# Side-chain changes in a nanobody against a GIY-YIG nuclease family protein

The starting design was a nanobody that met its target, a GIY-YIG nuclease family protein from an unclassified Sphingobium, mainly through CDR2 and CDR3. All structures and binding effects described here were computed, not measured.

Target sequence: MTDIPIAPDGEPVVYFIGWCGQDVKIGFTRHLAARLTELIKRTGCPQKLLASTPGSFASERSYHARFADDRKHGEWFNWSAGIEAEIARLNGEAAHG

Starting nanobody: QVQLVESGGGSVQAGGSLRLSCAASGYTDGIFVVAWFRQAPGKGDERVAVIFPNDGYTNYADSVKGRFTISQDNAKNTVYLQMNSLKPEDTALYYCASLQITPSYRLRYNWGQGTQVTVSS

Predicted structure:
């Protein structure tokens, strides 16, 4: 199975969570495992971590502005070529880092 | 690095019971979610039940609530799915999956190959 590098607990990250080819949540957390756990419990849905990267609230707002045309509601976005490319870039950089 | 092996599938008449096992082997530290899924012909995957081993939280699909019970035996690294009052609609390939955080800070998804459950009327 594929695995994704993540920052240690407590370190700030911007994350991309959802189903490939469906909705994507772009959010900020210091506690990624707990956040994913909460999302799975709340939705009952097998949400997947698609990417994560070190970042801040400002980084999250930058992503939200960059992908504004893909916004569905709140922090949820439609899957787009732009979002797909950024997820791939982040996963390629994390593999080298 | 983690292998998940399902067992306990088979054929049973409607109203019957089966108990599935999902045995984990290899490096299992850091597994924090285990789930049972099923795939019936012509349908996408359905999450049937989930367990969070650390706090014992469980959740079930509406279609199986009251009939199926997920449980764990941490000493054996095994998660069970007790299936009671089986219906023909429960016929599917059942497989388990796990979500793991490794010491090297990777989020890892693991899947088993599955075990077939066939319920005849």
């Amino acid at each position: 199975m594929t695995d994704i590098p993540i920052a240690p607990d407590g370190e700030p990250v911007v994350y991309f969570i959802g189903w490939c080819g469906q909705d994507v949540k772009i959010g900020f957390t210091r506690h990624l495992a707990a956040r994913l756990t909460e999302l799975i419990k709340r939705t009952g849905c097998p949400q997947k971590l698609l990417a994560s990267t070190p970042g801040s609230f400002a980084s999250e707002r930058s992503y939200h502005a960059r992908f504004a045309d893909d916004r569905k509601h709140g922090e949820w976005f439609n899957w787009s070529a732009g979002i797909e490319a950024e997820i791939a870039r982040l996963n390629g950089e994390a593999a080298h880092g | 690095q983690v292998q998940l092996v399902e067992s306990g599938g088979g054929s049973v008449q409607a109203g019957g019971s089966l108990r599935l096992s999902c045995a984990a082997s290899g490096y299992t530290d850091g597994i924090f979610v285990v789930a049972w899924f099923r795939q019936a012909p012509g349908k996408g995957d359905e999450r049937v039940a989930v367990i969070f081993p650390n706090d014992g939280y469980t959740n079930y699909a509406d279609s199986v609530k009251g009939r199926f019970t997920i449980s764990q035996d941490n000493a054996k690294n095994t998660v069970y799915l007790q299936m009671n009052s089986l219906k023909p609609e429960d016929t599917a390939l059942y497989y388990c999956a796990s979500l793991q955080i490794t010491p090297s800070y990777r989020l890892r998804y693991n899947w088993g190959q599955g075990t077939q459950v066939t319920v005849s009327s």

Residues are numbered sequentially along each chain, without an antibody numbering scheme. CDR3 ran beside the target's N-terminal segment, with binder Tyr105 and Leu107 making backbone hydrogen bonds to target Ile6 and Ile4. Binder Arg106 and Arg108 formed salt bridges with target Asp3. In CDR2, Phe52, Asp55 and Tyr57 gathered around Lys41 on a target helix.

Every change was in the binder, and each mutant was made from and compared with the parent, the best design up to that point.

## 1. Mutant D55Q/L107F/R108Y/Y109M

Together, D55Q, L107F, R108Y and Y109M were predicted to diminish binding sharply. No reliable pose emerged. Neutralizing binder Asp55 and Arg108 removed the charges that had paired with target Lys41 and Asp3, a plausible cost, although no single change could be blamed.

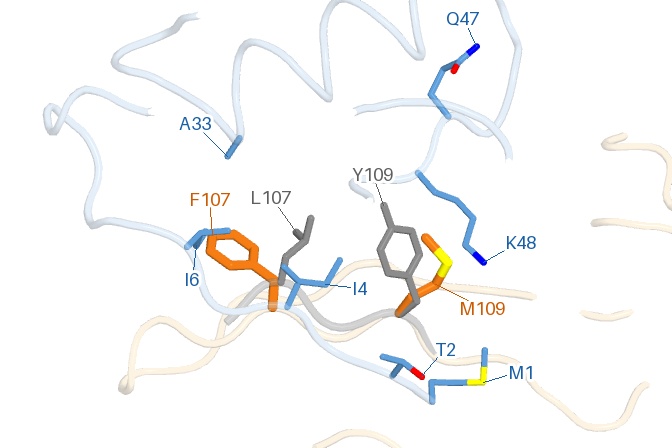
Y109M and L107F overlaid on the parent's pose, with old side chains gray, new ones orange and target residues, including Thr2, Ile4 and Lys48, blue. These views use one predicted model apiece and draw its polar contacts as dashes; the text counts only contacts that most of the models share.

## 2. Mutant F52V/Y105F/L107F

With F52V, Y105F and L107F, predicted binding was improved. Both new phenylalanines kept their predecessors' backbone bonds and packing, Phe105 against target Ile6 and Pro8, and Phe107 against target Leu36 and Leu49. The smaller Val52 retained only target Thr37, while binder Phe32 gained target Leu36. The credit could not be divided, and all three changes were carried forward.

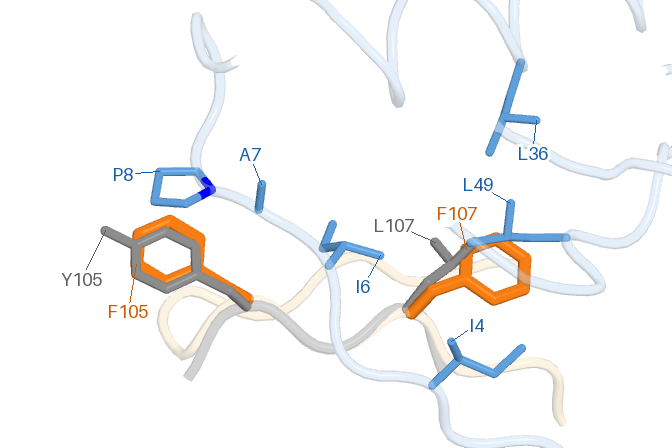
L107F and Y105F beside target Ile4, Ile6, Pro8, Leu36 and Leu49.

## 3. Mutant N54S/F107L/R108E/Y109R

The set N54S, F107L, R108E and Y109R was expected to hurt badly. The complex could not be modelled with confidence. Binder Glu108 would face target Asp3, and Arg109 would replace a ring lying against target Lys48, so like charges may have repelled at both sites.

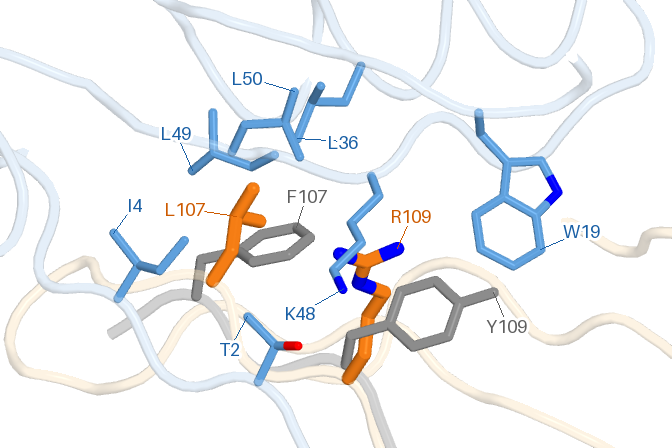
F107L and Y109R overlaid on the parent's pose, near target Thr2, Ile4, Leu36 and Lys48.

## 4. Mutant Y57F/F107W/Y109I

Y57F, F107W and Y109I left predicted binding essentially unchanged, and the parent stayed. Binder Phe57 still lay against target Lys41 but lacked the hydroxyl that had bonded to its backbone. Trp107 traded target Leu36 for packing on Ile4 and Lys48, while Ile109 shifted from target Lys48 to Thr2. Gains and losses may have cancelled.

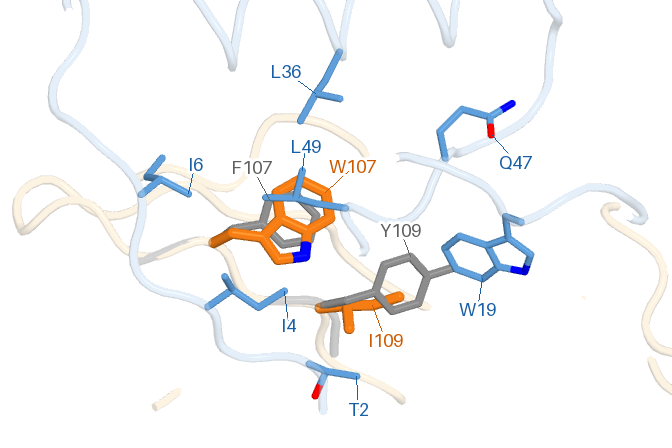
F107W and Y109I with target Thr2, Ile4, Leu36 and Leu49.

## 5. Mutant V33L

V33L, in CDR1, was predicted to destabilize the complex severely. Binder Val33 had rested against target Ile40, and leucine gave no dependable pose. The longer side chain probably lacked room against the helix.

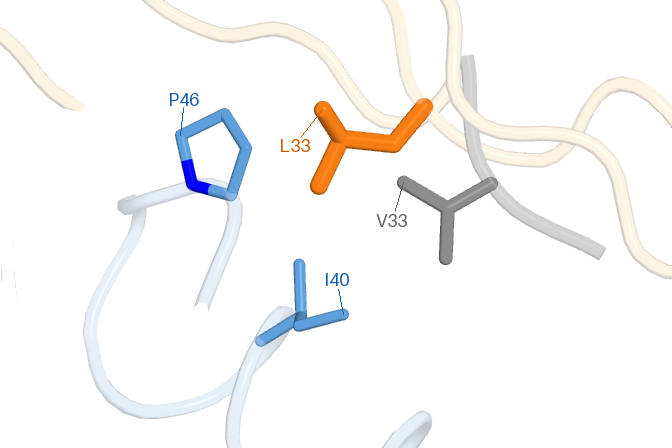
V33L beside target Ile40 and Pro46.

## 6. Mutant Y57N

Predicted binding was greatly reduced by Y57N. The binder's tyrosine had packed along target Lys41 and hydrogen-bonded to its backbone, whereas asparagine left the pose uncertain. Since a mutant containing Phe57 had been tolerated, the ring probably mattered more than the hydroxyl.

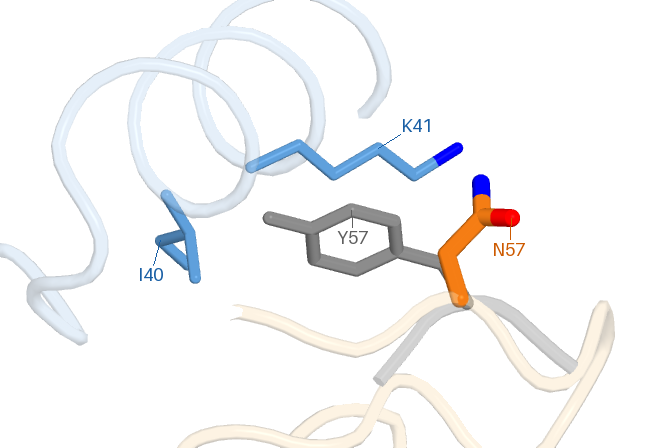
Y57N beside target Ile40 and Lys41.

## 7. Mutant V50L/D55T/R108Y/N110H

Combining V50L, D55T, R108Y and N110H was expected to hurt considerably. No convincing pose was found. Binder positions 55 and 108 again lost the charges that had paired with target Lys41 and Asp3. Larger side chains at 50 and 110, beside target Ile40 and Met1 respectively, may have added crowding.

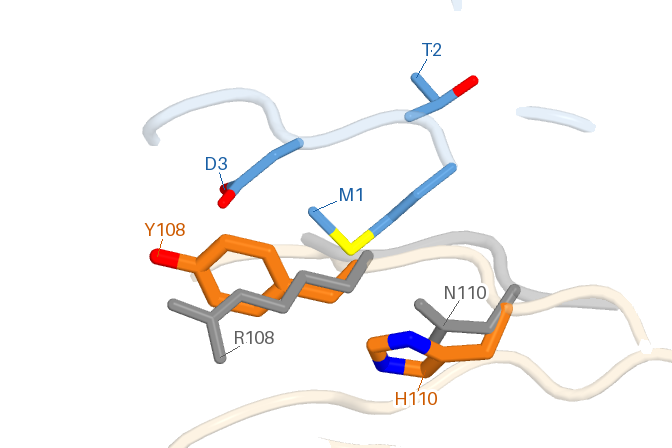
R108Y and N110H overlaid on the parent's pose, near target Met1, Thr2 and Asp3.

## 8. Mutant F107S

F107S was predicted to diminish binding drastically. The binder could no longer be placed reliably. Serine could in principle keep the backbone bond to target Ile4, but its small polar side chain could hardly cover target Leu36 and Leu49 as the ring had.

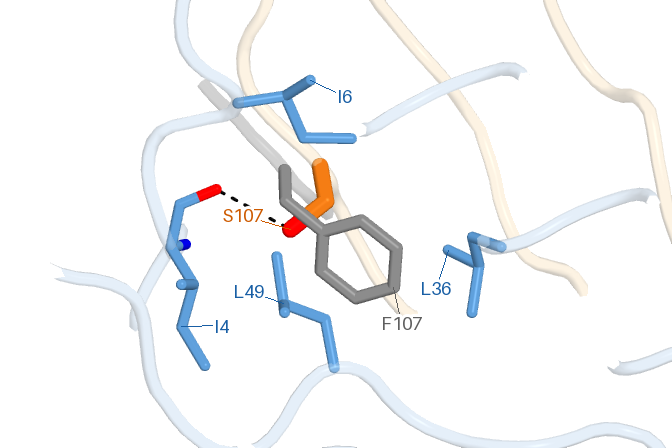
F107S among target Ile4, Ile6, Leu36 and Leu49.

## 9. Mutant V33A

V33A was predicted to boost binding greatly and was carried forward. Alanine only grazed target Ile40, but binder Phe32 now reached that residue and Phe107 gained target Lys48, although Val52 lost target Thr37. Taken with the leucine result, this suggested that less bulk at position 33 let the surrounding side chains settle closer.

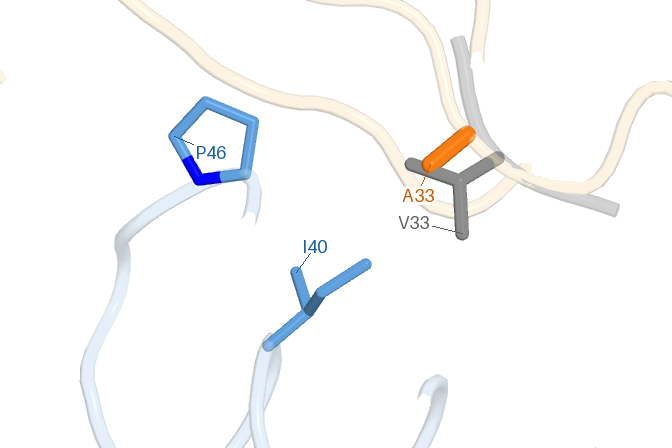
V33A beside target Ile40 and Pro46.

## 10. Mutant F107L

With F107L alone, predicted binding was much reduced. Binder Leu107 kept the backbone bond and touched target Leu36 and Leu49, but no longer packed against Ile4 or Lys48. New hydrogen bonds from binder Tyr109 to the backbone of target Gln47 and Leu49 apparently could not replace the ring's broad coverage.

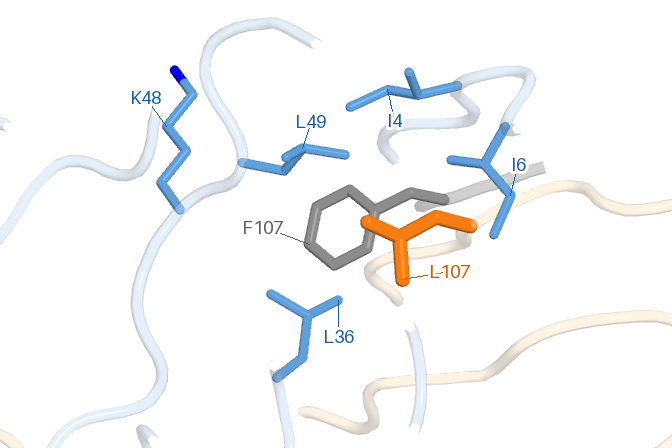
F107L among target Ile4, Leu36, Lys48 and Leu49.

## 11. Mutant D29G/A33V/R108Q

D29G, A33V and R108Q were together predicted to destabilize the complex markedly. The pose became uncertain. Binder Val33 restored the bulk whose removal had helped, and neutral Gln108 could not form a salt bridge with target Asp3. Binder Asp29 had made no consistent target contact.

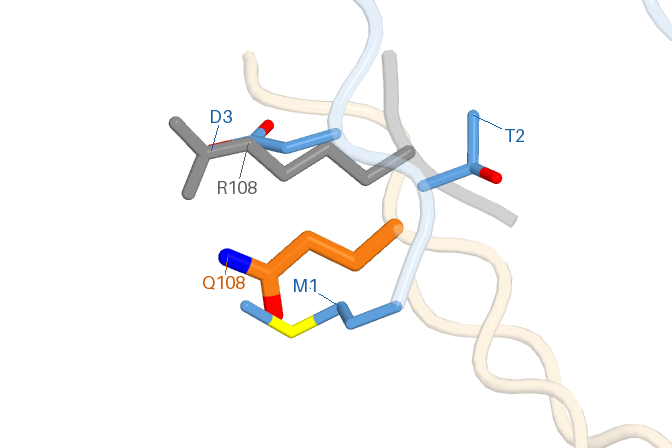
R108Q near target Met1, Thr2 and Asp3.

## 12. Mutant F32I/P53I/L99I/Y109L

The combination F32I, P53I, L99I and Y109L was expected to help, and it became the parent. Binder Ile99 and Leu109 kept their predecessors' contacts and each added target Trp19, as did framework Trp111. Ile32 held target Leu36 but released Ile40, Ile53 made no lasting contact, and binder Ile101 gained target Leu32. Nonpolar packing around Trp19 plausibly outweighed a lost hydrogen bond from binder Arg106 to the target's Asp3 backbone, but no change was isolated.

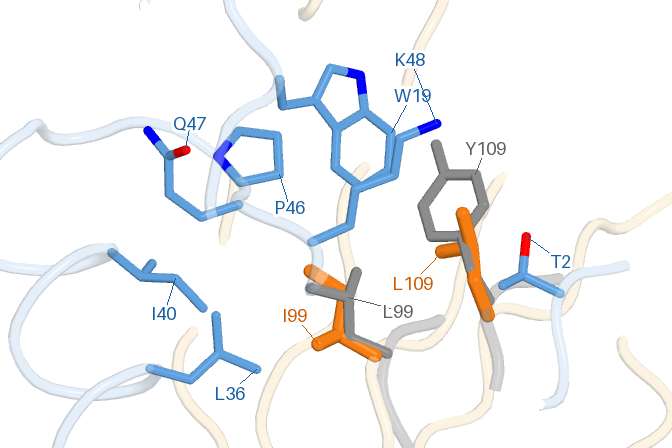
Y109L and L99I around target Trp19, Pro46 and Lys48.

## 13. Mutant F107L

In this parent, F107L was predicted to diminish binding substantially. The binder's ring had spanned target Thr2, Ile4, Leu36, Lys48 and Leu49, whereas leucine reached only Ile4 and Leu49. The backbone bond survived, again pointing to side-chain coverage as the likely difference.

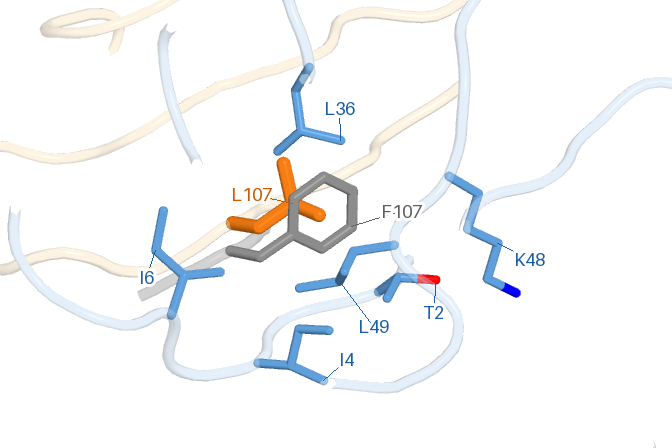
F107L among target Thr2, Ile4, Leu36, Lys48 and Leu49.

## 14. Mutant Y57L/A97V/I99Y

Y57L, A97V and I99Y left predicted binding far weaker. Binder Leu57 lost the tyrosine's hold on target Lys41 and Gly44, and position 97 remained out of contact. The bulkier Tyr99 exchanged target Trp19 for Ile40, and binder Leu109 also lost Trp19. Either disturbed patch could have been responsible.

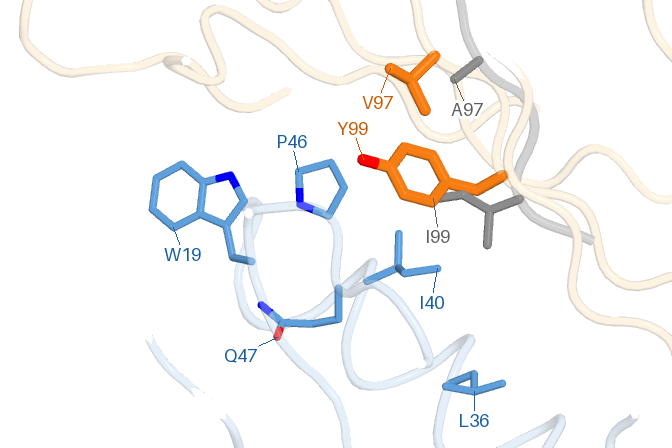
I99Y and A97V with target Trp19, Ile40 and Pro46.

## 15. Mutant Y57H/R108L/L109R

A mutant carrying Y57H, R108L and L109R was expected to hurt binding heavily. Binder His57 still touched target Lys41 but lost the hydrogen bond, and Leu108 touched target Asp3 without a salt bridge. Arg109 kept its backbone bond to target Thr2 yet left Trp19 and Lys48, perhaps repelled by the lysine.

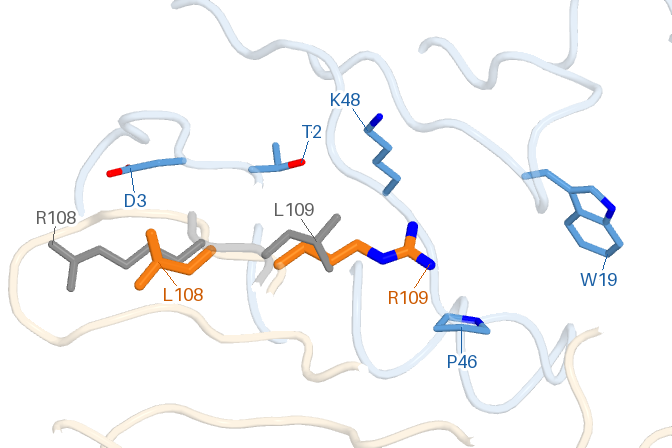
L109R and R108L near target Asp3, Trp19 and Lys48.

## 16. Mutant I32V/R106I/L109M

Predicted binding was strongly reduced by I32V, R106I and L109M. The shorter binder Val32 lost target Leu36 and only brushed Thr37. Ile106 preserved packing on target Asp3 and Pro5 but not the salt bridge. Met109 kept the side-chain contacts but lost the backbone bond to target Thr2. These losses may have compounded.

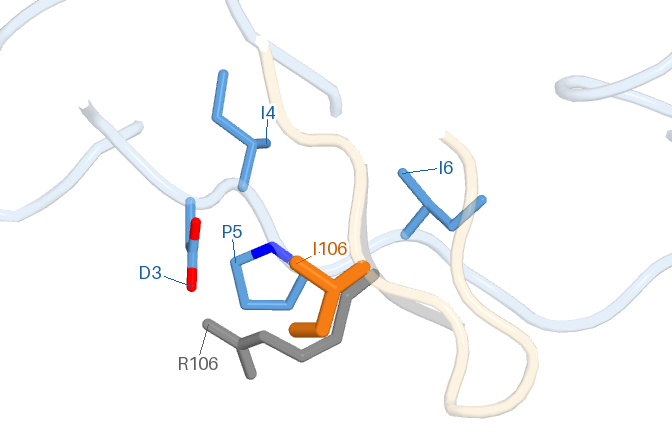
R106I beside target Asp3, Ile4 and Pro5.

## 17. Mutant I32Y

I32Y was predicted to destabilize the complex profoundly. Binder Ile32 had packed against target Leu36, and tyrosine yielded no trustworthy pose. Earlier parents had accommodated phenylalanine here, so the hydroxyl, or a ring in the altered surroundings, may have fitted poorly.

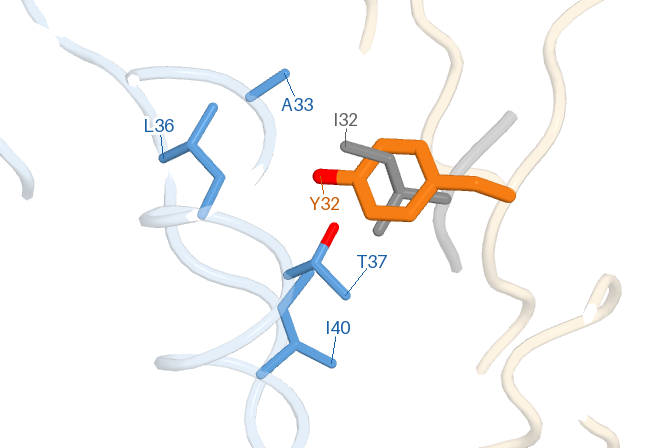
I32Y beside target Ala33, Leu36, Thr37 and Ile40.

## 18. Mutant I32F/I99L/F107L

The reversions I32F, I99L and F107L were predicted to diminish binding steeply. Binder Phe32 only skimmed the target helix, Leu99 swapped target Trp19 for Ile40, and Leu107 packed only on target Leu36 and Leu49. Because F107L had been very costly alone in this parent, the other two changes could not be judged.

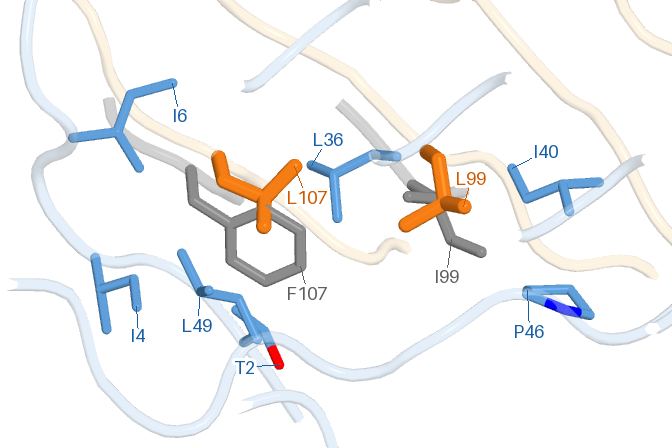
F107L and I99L with target Ile4, Leu36, Ile40, Pro46 and Leu49.

## The final design and what the predictions favor

The best design was mutant 12, which carried F32I, V33A, F52V, P53I, L99I, Y105F, L107F and Y109L. Its interface was modelled with confidence, and its predicted binding was greatly improved over the start.

Final nanobody: QVQLVESGGGSVQAGGSLRLSCAASGYTDGIIAVAWFRQAPGKGDERVAVIVINDGYTNYADSVKGRFTISQDNAKNTVYLQMNSLKPEDTALYYCASIQITPSFRFRLNWGQGTQVTVSS

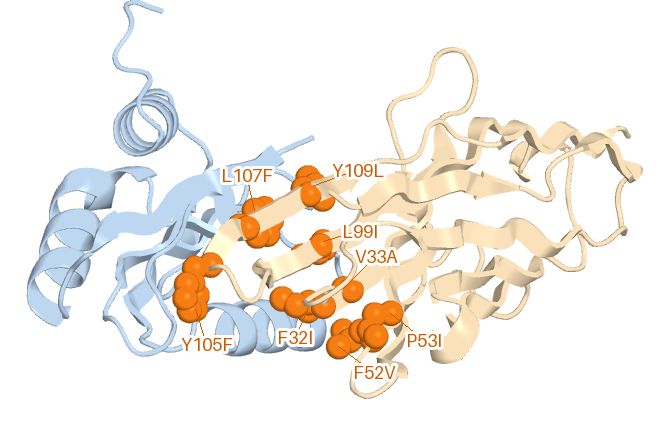
The final complex, with the target pale blue, the binder pale orange and the side chains that differ from the start as orange spheres.

The predictions favored a CDR3 paired through its backbone with target Ile6, Ile4 and Thr2 at binder positions 105, 107 and 109. Single changes gave the clearest preferences: phenylalanine at 107 to span the patch around target Ile4, Leu36 and Leu49, a small alanine at 33 beside target Ile40, tyrosine at 57 against target Lys41, and isoleucine at 32 against target Leu36.

Combined changes suggested, less firmly, aliphatic side chains at binder positions 99 and 109 to cover target Trp19, arginines at 106 and 108 for target Asp3, and aspartate at 55 for target Lys41. On this evidence, a binder should avoid bulk at 33, leucine or serine at 107, tyrosine at 32 and asparagine at 57, and probably also a positive charge at 109 or the loss of these salt bridges.